A cysteine at the start of a short, glycine-rich loop was the landmark of this site. It belonged to the target, a bacterial lactose/cellobiose-specific IIB subunit of the phosphotransferase system, in which such a cysteine carries phosphate on its way to a sugar.

Target sequence: MKKILVACGTGMATSTMISEKIKGILEEKGIDCVINQCILSEIASNASNVDLIVTSMRVDEEYNAPVLLGTAFLTGINEEEATEKLLEILS

Starting binder, a 66-residue miniprotein: SRRERKEKIFERMLENATKFAKKLAGDNFDLDDLLGAGGDDDLDDFIKDFIADFVKEAKEILDFID

Structure prediction before any mutation:
């Protein structure tokens, strides 16, 4: 069971899109996951026990979990690279 | 130009978000009930609200993308 935190700005639409895209990728690979969402300012409060943090924008802070920039899942640009990194981190 | 590239990226984001919103409506709502209860206006409002929410952050994301 992999625990993923998706963090976006104020928009719920972007976090939902990223979350559903990640869920679809991991389901295809047979990886069980739980996805929680928060806003970027709340990452530290929500990241104490997660396997991965995915963000809609670059963040400069380090957390107790790897951070993946998830912009590709919204734009479709370089999505293959983002998928490879996602699977590498969670494999 | 960079401005033209960002406009094409934004258009693609909107297309992806629109397709996603339509799928979400179909998966989470009975489209026959939506069409019967207020018809096309209720479905259009759902998609419009989703896209409006999406656009608020998408513009910030575009400033981040080269």
């Amino acid at each position: 069971m992999k625990k993923i935190l998706v963090a976006c700005g104020t928009g719920m639409a972007t976090s939902t899109m990223i979350s559903e895209k990640i869920k679809g990728i991991l389901e295809e690979k047979g990886i069980d996951c739980v996805i929680n969402q928060c806003i970027l300012s709340e990452i530290a409060s929500n990241a104490s026990n997660v396997d991965l943090i995915v963000t809609s924008m670059r963040v400069d802070e380090e957390y107790n979990a790897p951070v993946l920039l998830g912009t590709a899942f919204l734009t479709g640009i370089n999505e293959e690279e983002a998928t490879e990194k996602l699977l590498e981190i969670l494999s | 130009s960079r401005r033209e590239r960002k406009e094409k990226i934004f258009e693609r984001m909107l297309e992806n978000a629109t397709k996603f919103a339509k799928k979400l409506a179909g998966d989470n709502f009975d489209l026959d009930d939506l069409l019967g209860a207020g018809g096309d206006d209720d479905l259009d409002d759902f998609i419009k609200d989703f896209i409006a929410d999406f656009v608020k952050e998408a513009k910030e994301i575009l400033d981040f993308i080269d």

Every structure and every verdict on binding here came from prediction, and none from measurement.

The binder lay against the target with its first and third helices. From the third, Asp53 and Glu57 reached the loop after the target's Cys8, while Phe50 and Phe54 rested on the helix that followed. From the first, Ile9, Arg12 and Met13 covered the target's stretch from Leu74 to Ile77. Each design was made by mutating the best binder so far, called the parent sequence, and was compared with it.

Lys8 to Tyr and Ile9 to Leu in the binder produced predicted binding equivalent to that of the parent sequence. Where the lysine had made no steady contact, Tyr8 lay against the target's Ile77. Leu9, however, only grazed that residue and lost the target's Thr75. One contact may simply have been traded for another.

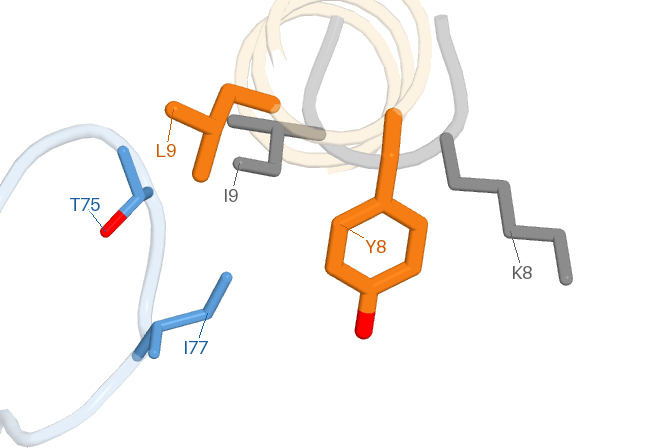
Ile9 to Leu and Lys8 to Tyr near the target's Thr75 and Ile77, with old side chains gray, new ones orange and target residues blue. In every panel, a dashed line is a polar contact in that particular model; some don't hold up in repeat predictions, and the text doesn't count them.

When Glu57 to Lys and Ile61 to Val were applied, predicted contact with the target weakened greatly, and no reliable complex emerged. Glu57 had hydrogen-bonded to the target's Gly9 backbone, Thr14 and Ser56, whereas Ile61 had touched the surface only lightly. A loop built to hold phosphate plausibly suited a carboxylate better than an amine, although the valine could have contributed.

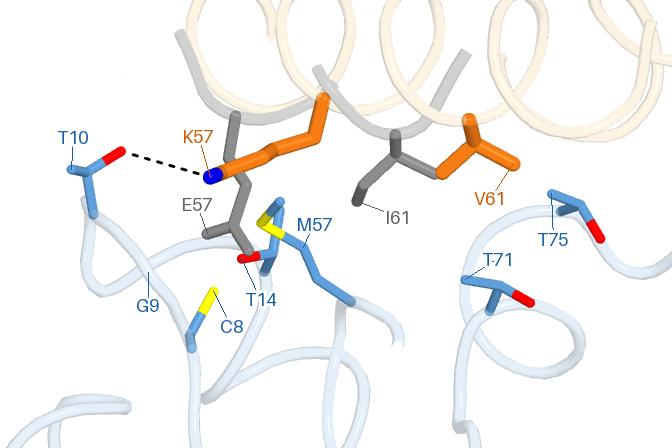
Glu57 to Lys and Ile61 to Val, with the target's Cys8, Gly9, Thr14 and Met57.

The variant with Asn16 to Ile and Phe54 to Tyr was predicted to bind about as well as the parent sequence. Both positions in the binder remained as they had been, the first marginal and the second seated on the target's Ala13, Thr14 and Met17. There was apparently room for a hydroxyl on the ring.

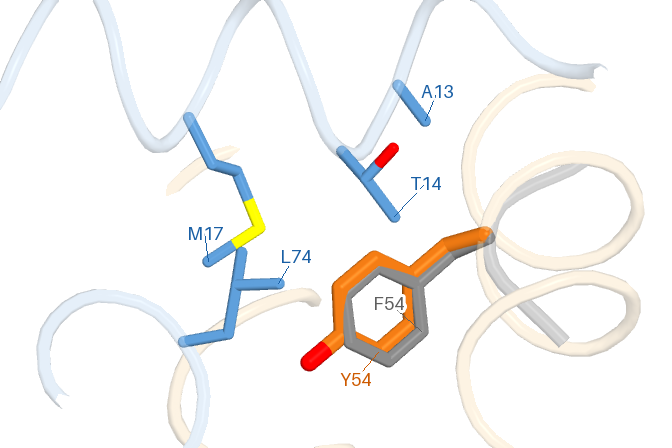
Phe54 to Tyr among the target's Ala13, Thr14, Met17 and Leu74.

Met13 to His, Glu60 to Asp and Ile61 to Val together produced far looser predicted binding, with no dependable placement of the binder. Its Met13 had lain on the target's Leu74 and Thr75, and its Glu60 on the target's Met57. A polar ring and two shortened side chains could each have disturbed this packing.

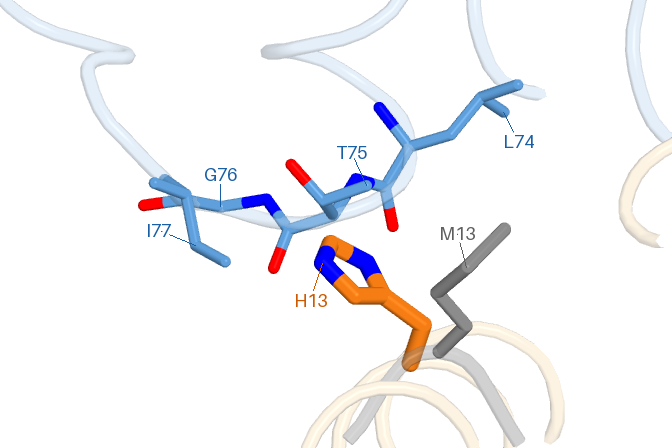
Met13 to His, overlaid on the parent's pose, near the target's Leu74 and Thr75.

With Ala17 to Met, Asp53 to Arg and Glu57 to Ser, the association was expected to weaken sharply, and the binder found no convincing position. Both acids that had hydrogen-bonded to the target's backbone, at Gly9, Met12 and Ala13, were gone. That loss seemed the likeliest cause, though added bulk at the binder's position 17 could not be excluded.

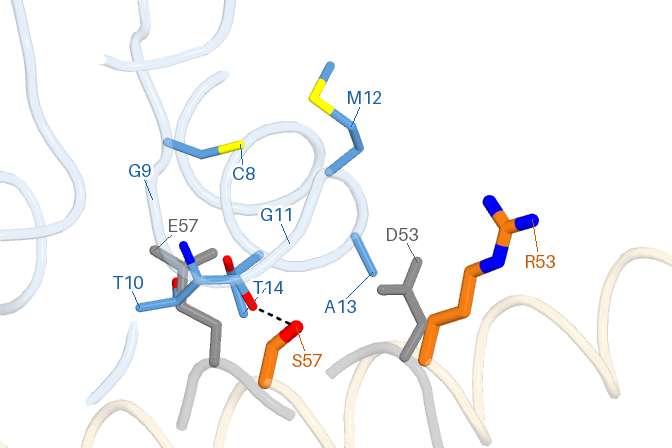
Glu57 to Ser and Asp53 to Arg beside the target's Cys8 to Thr14.

The Asn16 to Gln, Asp53 to His variant was a weaker binder in the prediction. Gln16 gained contact with the target's Met17, but His53 merely brushed the target's Ala13 and lacked the aspartate's backbone hydrogen bonds. The binder's Glu57 took over those bonds, leaving the target's Cys8 and Gly9. One acid now served a loop that had held two, which may have been the cost.

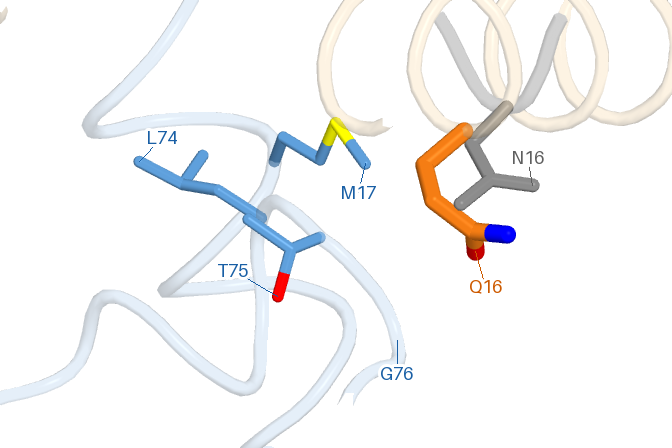
Asn16 to Gln near the target's Met17, Leu74, Thr75 and Gly76.

Met13 to Trp and Ile65 to Glu produced much looser computed binding, and the complex could not be modelled with confidence. A bulky indole may not have fitted where the methionine met the target's Leu74 and Thr75. The second mutation also placed a charge in a binder loop that had skimmed the target's Thr71 and Thr75.

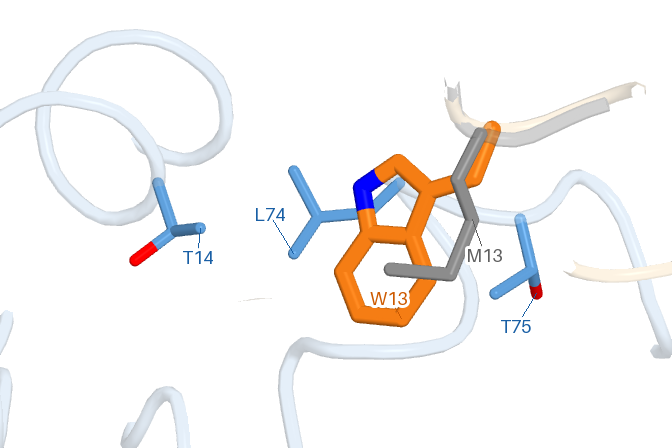
Met13 to Trp beside the target's Thr14, Leu74 and Thr75.

When Lys8 to Tyr, Ala17 to Gly and Gly26 to Ala were applied, predicted binding strengthened, and this design became the parent sequence. Tyr8 again met the target's Ile77, Gly17 remained at the fringe of the target's Met17, and Ala26 made no steady contact.

The interface also shifted around them. The binder's Asn16 hydrogen-bonded to the backbone of the target's Leu74, and Phe54 reached that same leucine, while Ile9 and Asp53 loosened their hold. Glycine may have let the helix settle closer, and alanine generally steadies a helix, but no single mutation could be credited.

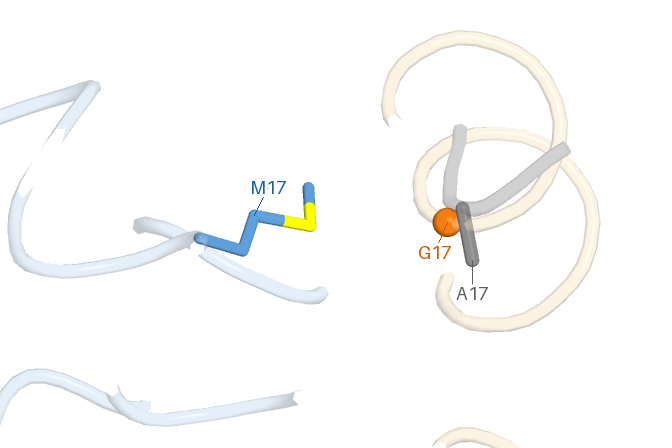
Ala17 to Gly in the binder, opposite the target's Met17.

The Phe54 to Leu, Glu57 to Gln variant, set against the new parent sequence, was a roughly equivalent predicted binder. Leu54 retained only the target's Met17. Gln57 kept a hydrogen bond to the target's Thr14 but lost those that the glutamate now made to the backbone from Met12 to Thr14. The binder's Asp53 bonded to the target's Met12 backbone again, perhaps compensating as a second acid.

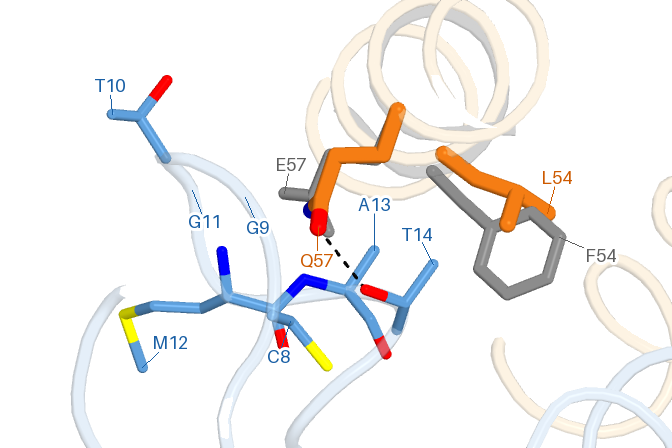
Glu57 to Gln and Phe54 to Leu beside the target's Cys8 to Thr14.

Asp53 to Gln and Phe64 to Ser produced tighter predicted binding, and both were carried into the parent sequence. Gln53 rested on the target's Ala13, which the aspartate had hardly reached. Ser64 kept contact with the target's Met57, and the binder's Ile61 now joined it there. With Glu57 occupying the target's loop, a neighbouring acid may have been dispensable, or losing the ring may have let Ile61 approach; the pair was not separated.

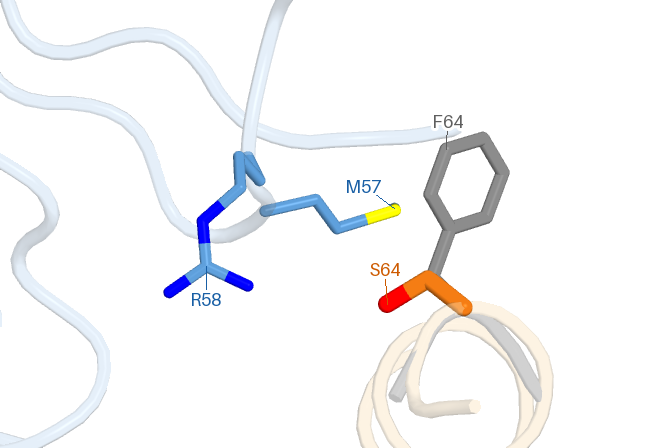
Phe64 to Ser near the target's Met57 and Arg58.

When Met13 to Arg, Glu57 to Gln and Ser64 to Asp were applied, modelled binding weakened severely, leaving no trustworthy pose. Charges had arrived opposite the target's Leu74 and Met57, both nonpolar. Gln57 had been tolerated earlier, but the binder then still had Asp53, and here neither acid remained. Any of these changes could have been responsible.

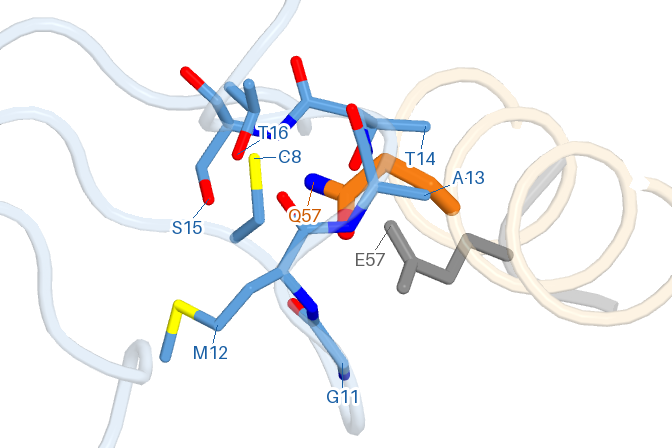
Glu57 to Gln, overlaid on the parent's pose, near the target's Cys8 and Gly11 to Thr16.

The Ile9 to Leu, Lys56 to Arg variant was expected to bind much like the parent sequence. Either side chain at the binder's position 9 only skimmed the target's Thr75 and Ile77, and neither basic residue at position 56 made steady contact. These conservative mutations had little to disturb.

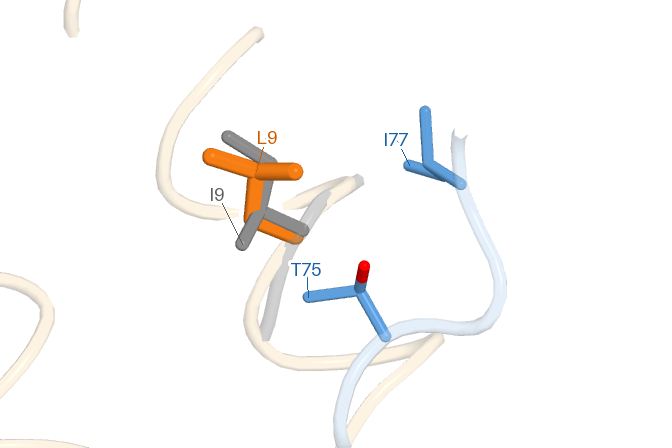
Ile9 to Leu near the target's Thr75 and Ile77.

Ile9 to Phe, Arg12 to Tyr and Glu57 to Asp produced far looser predicted binding, without a credible arrangement of the two chains. Aspartate kept the charge but was a methylene shorter, perhaps too short to reach the target's backbone from Met12 to Thr14. The two new rings might also have crowded the target's Thr75 and Ile77, where Arg12 had lain.

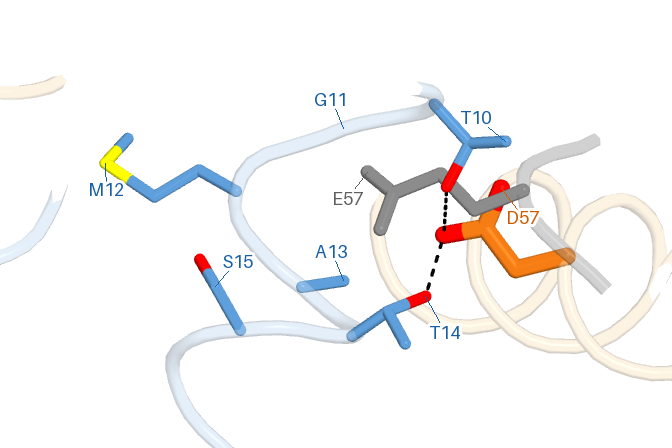
Glu57 to Asp beside the target's Thr10 to Ser15.

With Ile9 to Leu and Met13 to Ile, the hold on the target was predicted to weaken. The contacts looked unchanged, with Ile13 still on the target's Leu74 and Thr75, and so offered no explanation. Because Leu9 had appeared harmless before, suspicion fell on Ile13, whose branched side chain may have fitted less closely than a flexible methionine.

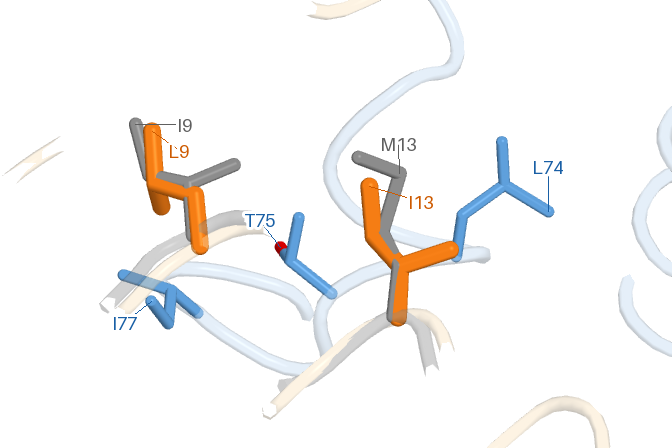
Met13 to Ile and Ile9 to Leu against the target's Leu74, Thr75 and Ile77.

The Phe50 to Met, Glu60 to Thr, Ile61 to Phe variant was a much weaker binder by prediction. Met50 scarcely reached the target's Ala13, and Thr60 lost the glutamate's hydrogen bonds to the backbone and side chain of the target's Thr10. Phe61 lay on the target's Thr71 instead of Ser56 and Met57. The binder's Arg12 and Phe54 also lost contacts, suggesting a disturbance across both helices.

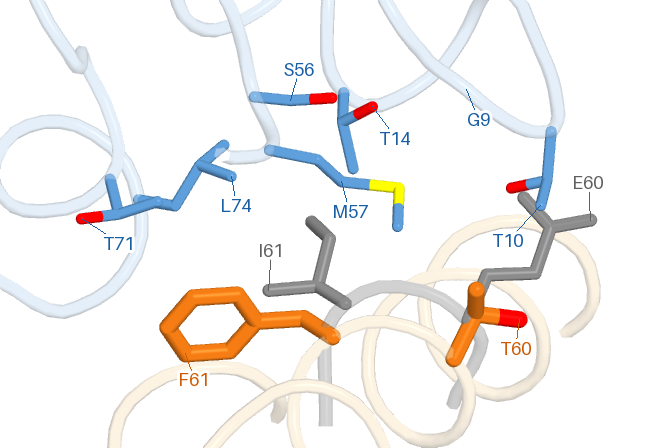
Ile61 to Phe and Glu60 to Thr, with the target's Thr10, Ser56, Met57 and Thr71.

Ile9 to Val, Phe20 to Ile and Phe54 to Ile produced markedly looser computed binding. Val9 stayed peripheral, Ile20 lost the target's Thr16, and Ile54 kept only the target's Met17, giving up Ala13, Thr14 and Leu74. A new salt bridge from the binder's Lys23 to the target's Glu20 did not make up the difference. Since Leu54 had been tolerated with similarly reduced contact, the cause may have been isoleucine's shape or the loss of both rings at once.

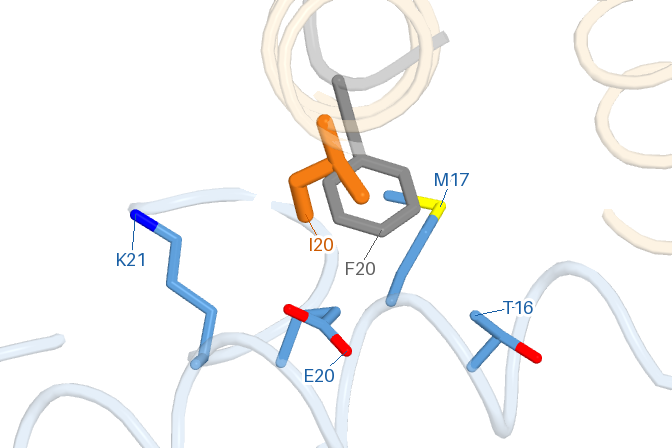
Phe20 to Ile against the target's Thr16, Met17, Glu20 and Lys21.

When Met13 to Ile and Gly38 to Pro were applied, predicted binding weakened. Ile13 again kept the target's Leu74 and Thr75, while Pro38 lay in a binder loop with no steady contact. The binder's Glu57 even gained a hydrogen bond to the target's Gly11 backbone. The contacts did not account for the decline, but its recurrence added to the case against Ile13.

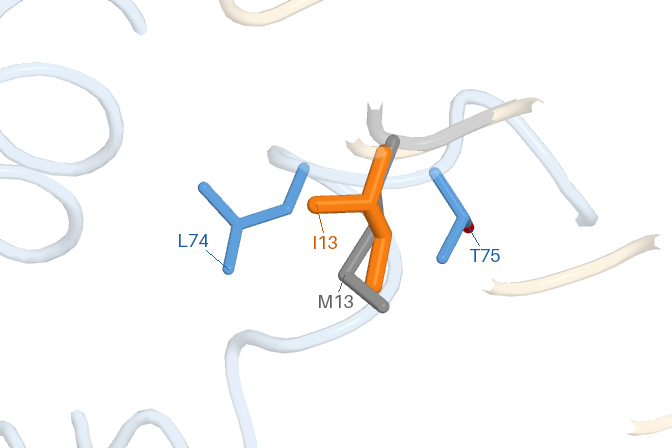
Met13 to Ile beside the target's Leu74 and Thr75.

The Glu4 to Ala, Gly39 to Asp variant was an equivalent binder in the model. These positions, in the binder's first and third helices, had no steady contact with the target before or after, which probably explained the indifference.

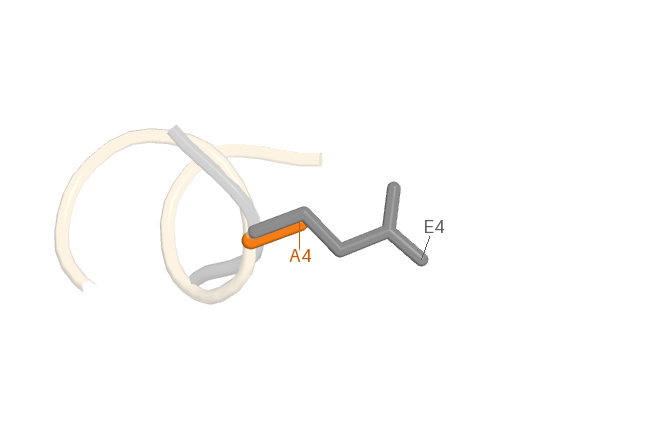
Glu4 to Ala, with no target residue close enough to be drawn.

Arg12 to Tyr, Gln53 to Arg and Glu57 to Asp produced far looser predicted binding and no secure pose. A shortened acid again faced the target's loop, now with a positive charge replacing the glutamine on the target's Ala13. Asp57 had appeared only alongside Tyr12, so its reach remained a plausible explanation rather than an isolated one.

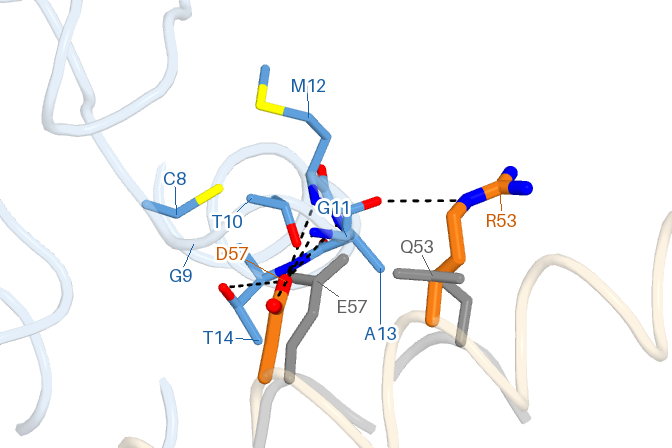
Glu57 to Asp and Gln53 to Arg beside the target's Cys8 to Thr14.

The best design overall carried Lys8 to Tyr, Ala17 to Gly, Gly26 to Ala, Asp53 to Gln and Phe64 to Ser. It was predicted to bind far better than the starting binder, through a confidently modelled interface.

Final binder: SRRERKEYIFERMLENGTKFAKKLAADNFDLDDLLGAGGDDDLDDFIKDFIAQFVKEAKEILDSID

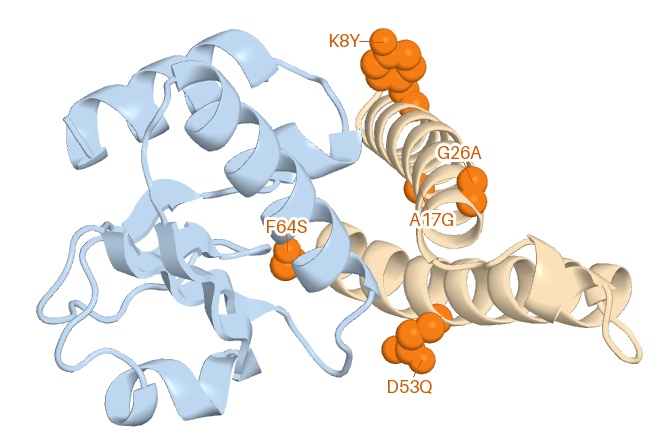
The final complex, with the target pale blue, the binder pale orange and side chains that differ from the start as orange spheres.

The predictions favored, above all, a glutamate at the binder's position 57, accepting hydrogen bonds from the target's Met12 to Thr14 much as a phosphate might. Glu60 supported it at the target's Thr10, and a neutral Gln53 sat comfortably on the target's Ala13.

Around this polar centre they favored nonpolar cover: Met13 on the target's Leu74 and Thr75, Phe20 and Phe54 (or tyrosine at 54) over the target's Met17, Phe50 on its Ala13, and Ile61 with a small Ser64 at its Met57. At the edge, the binder's Tyr8 and Arg12 lay on the target's Ile77, and Asn16 bonded to the nearby backbone, with a small Gly17 beside it.

The changes to avoid, mostly inferred from combined mutations, were a shorter or positive side chain at the binder's position 57, a basic one at 53, a branched, aromatic or charged replacement for Met13, and the joint loss of the rings at 20 and 54.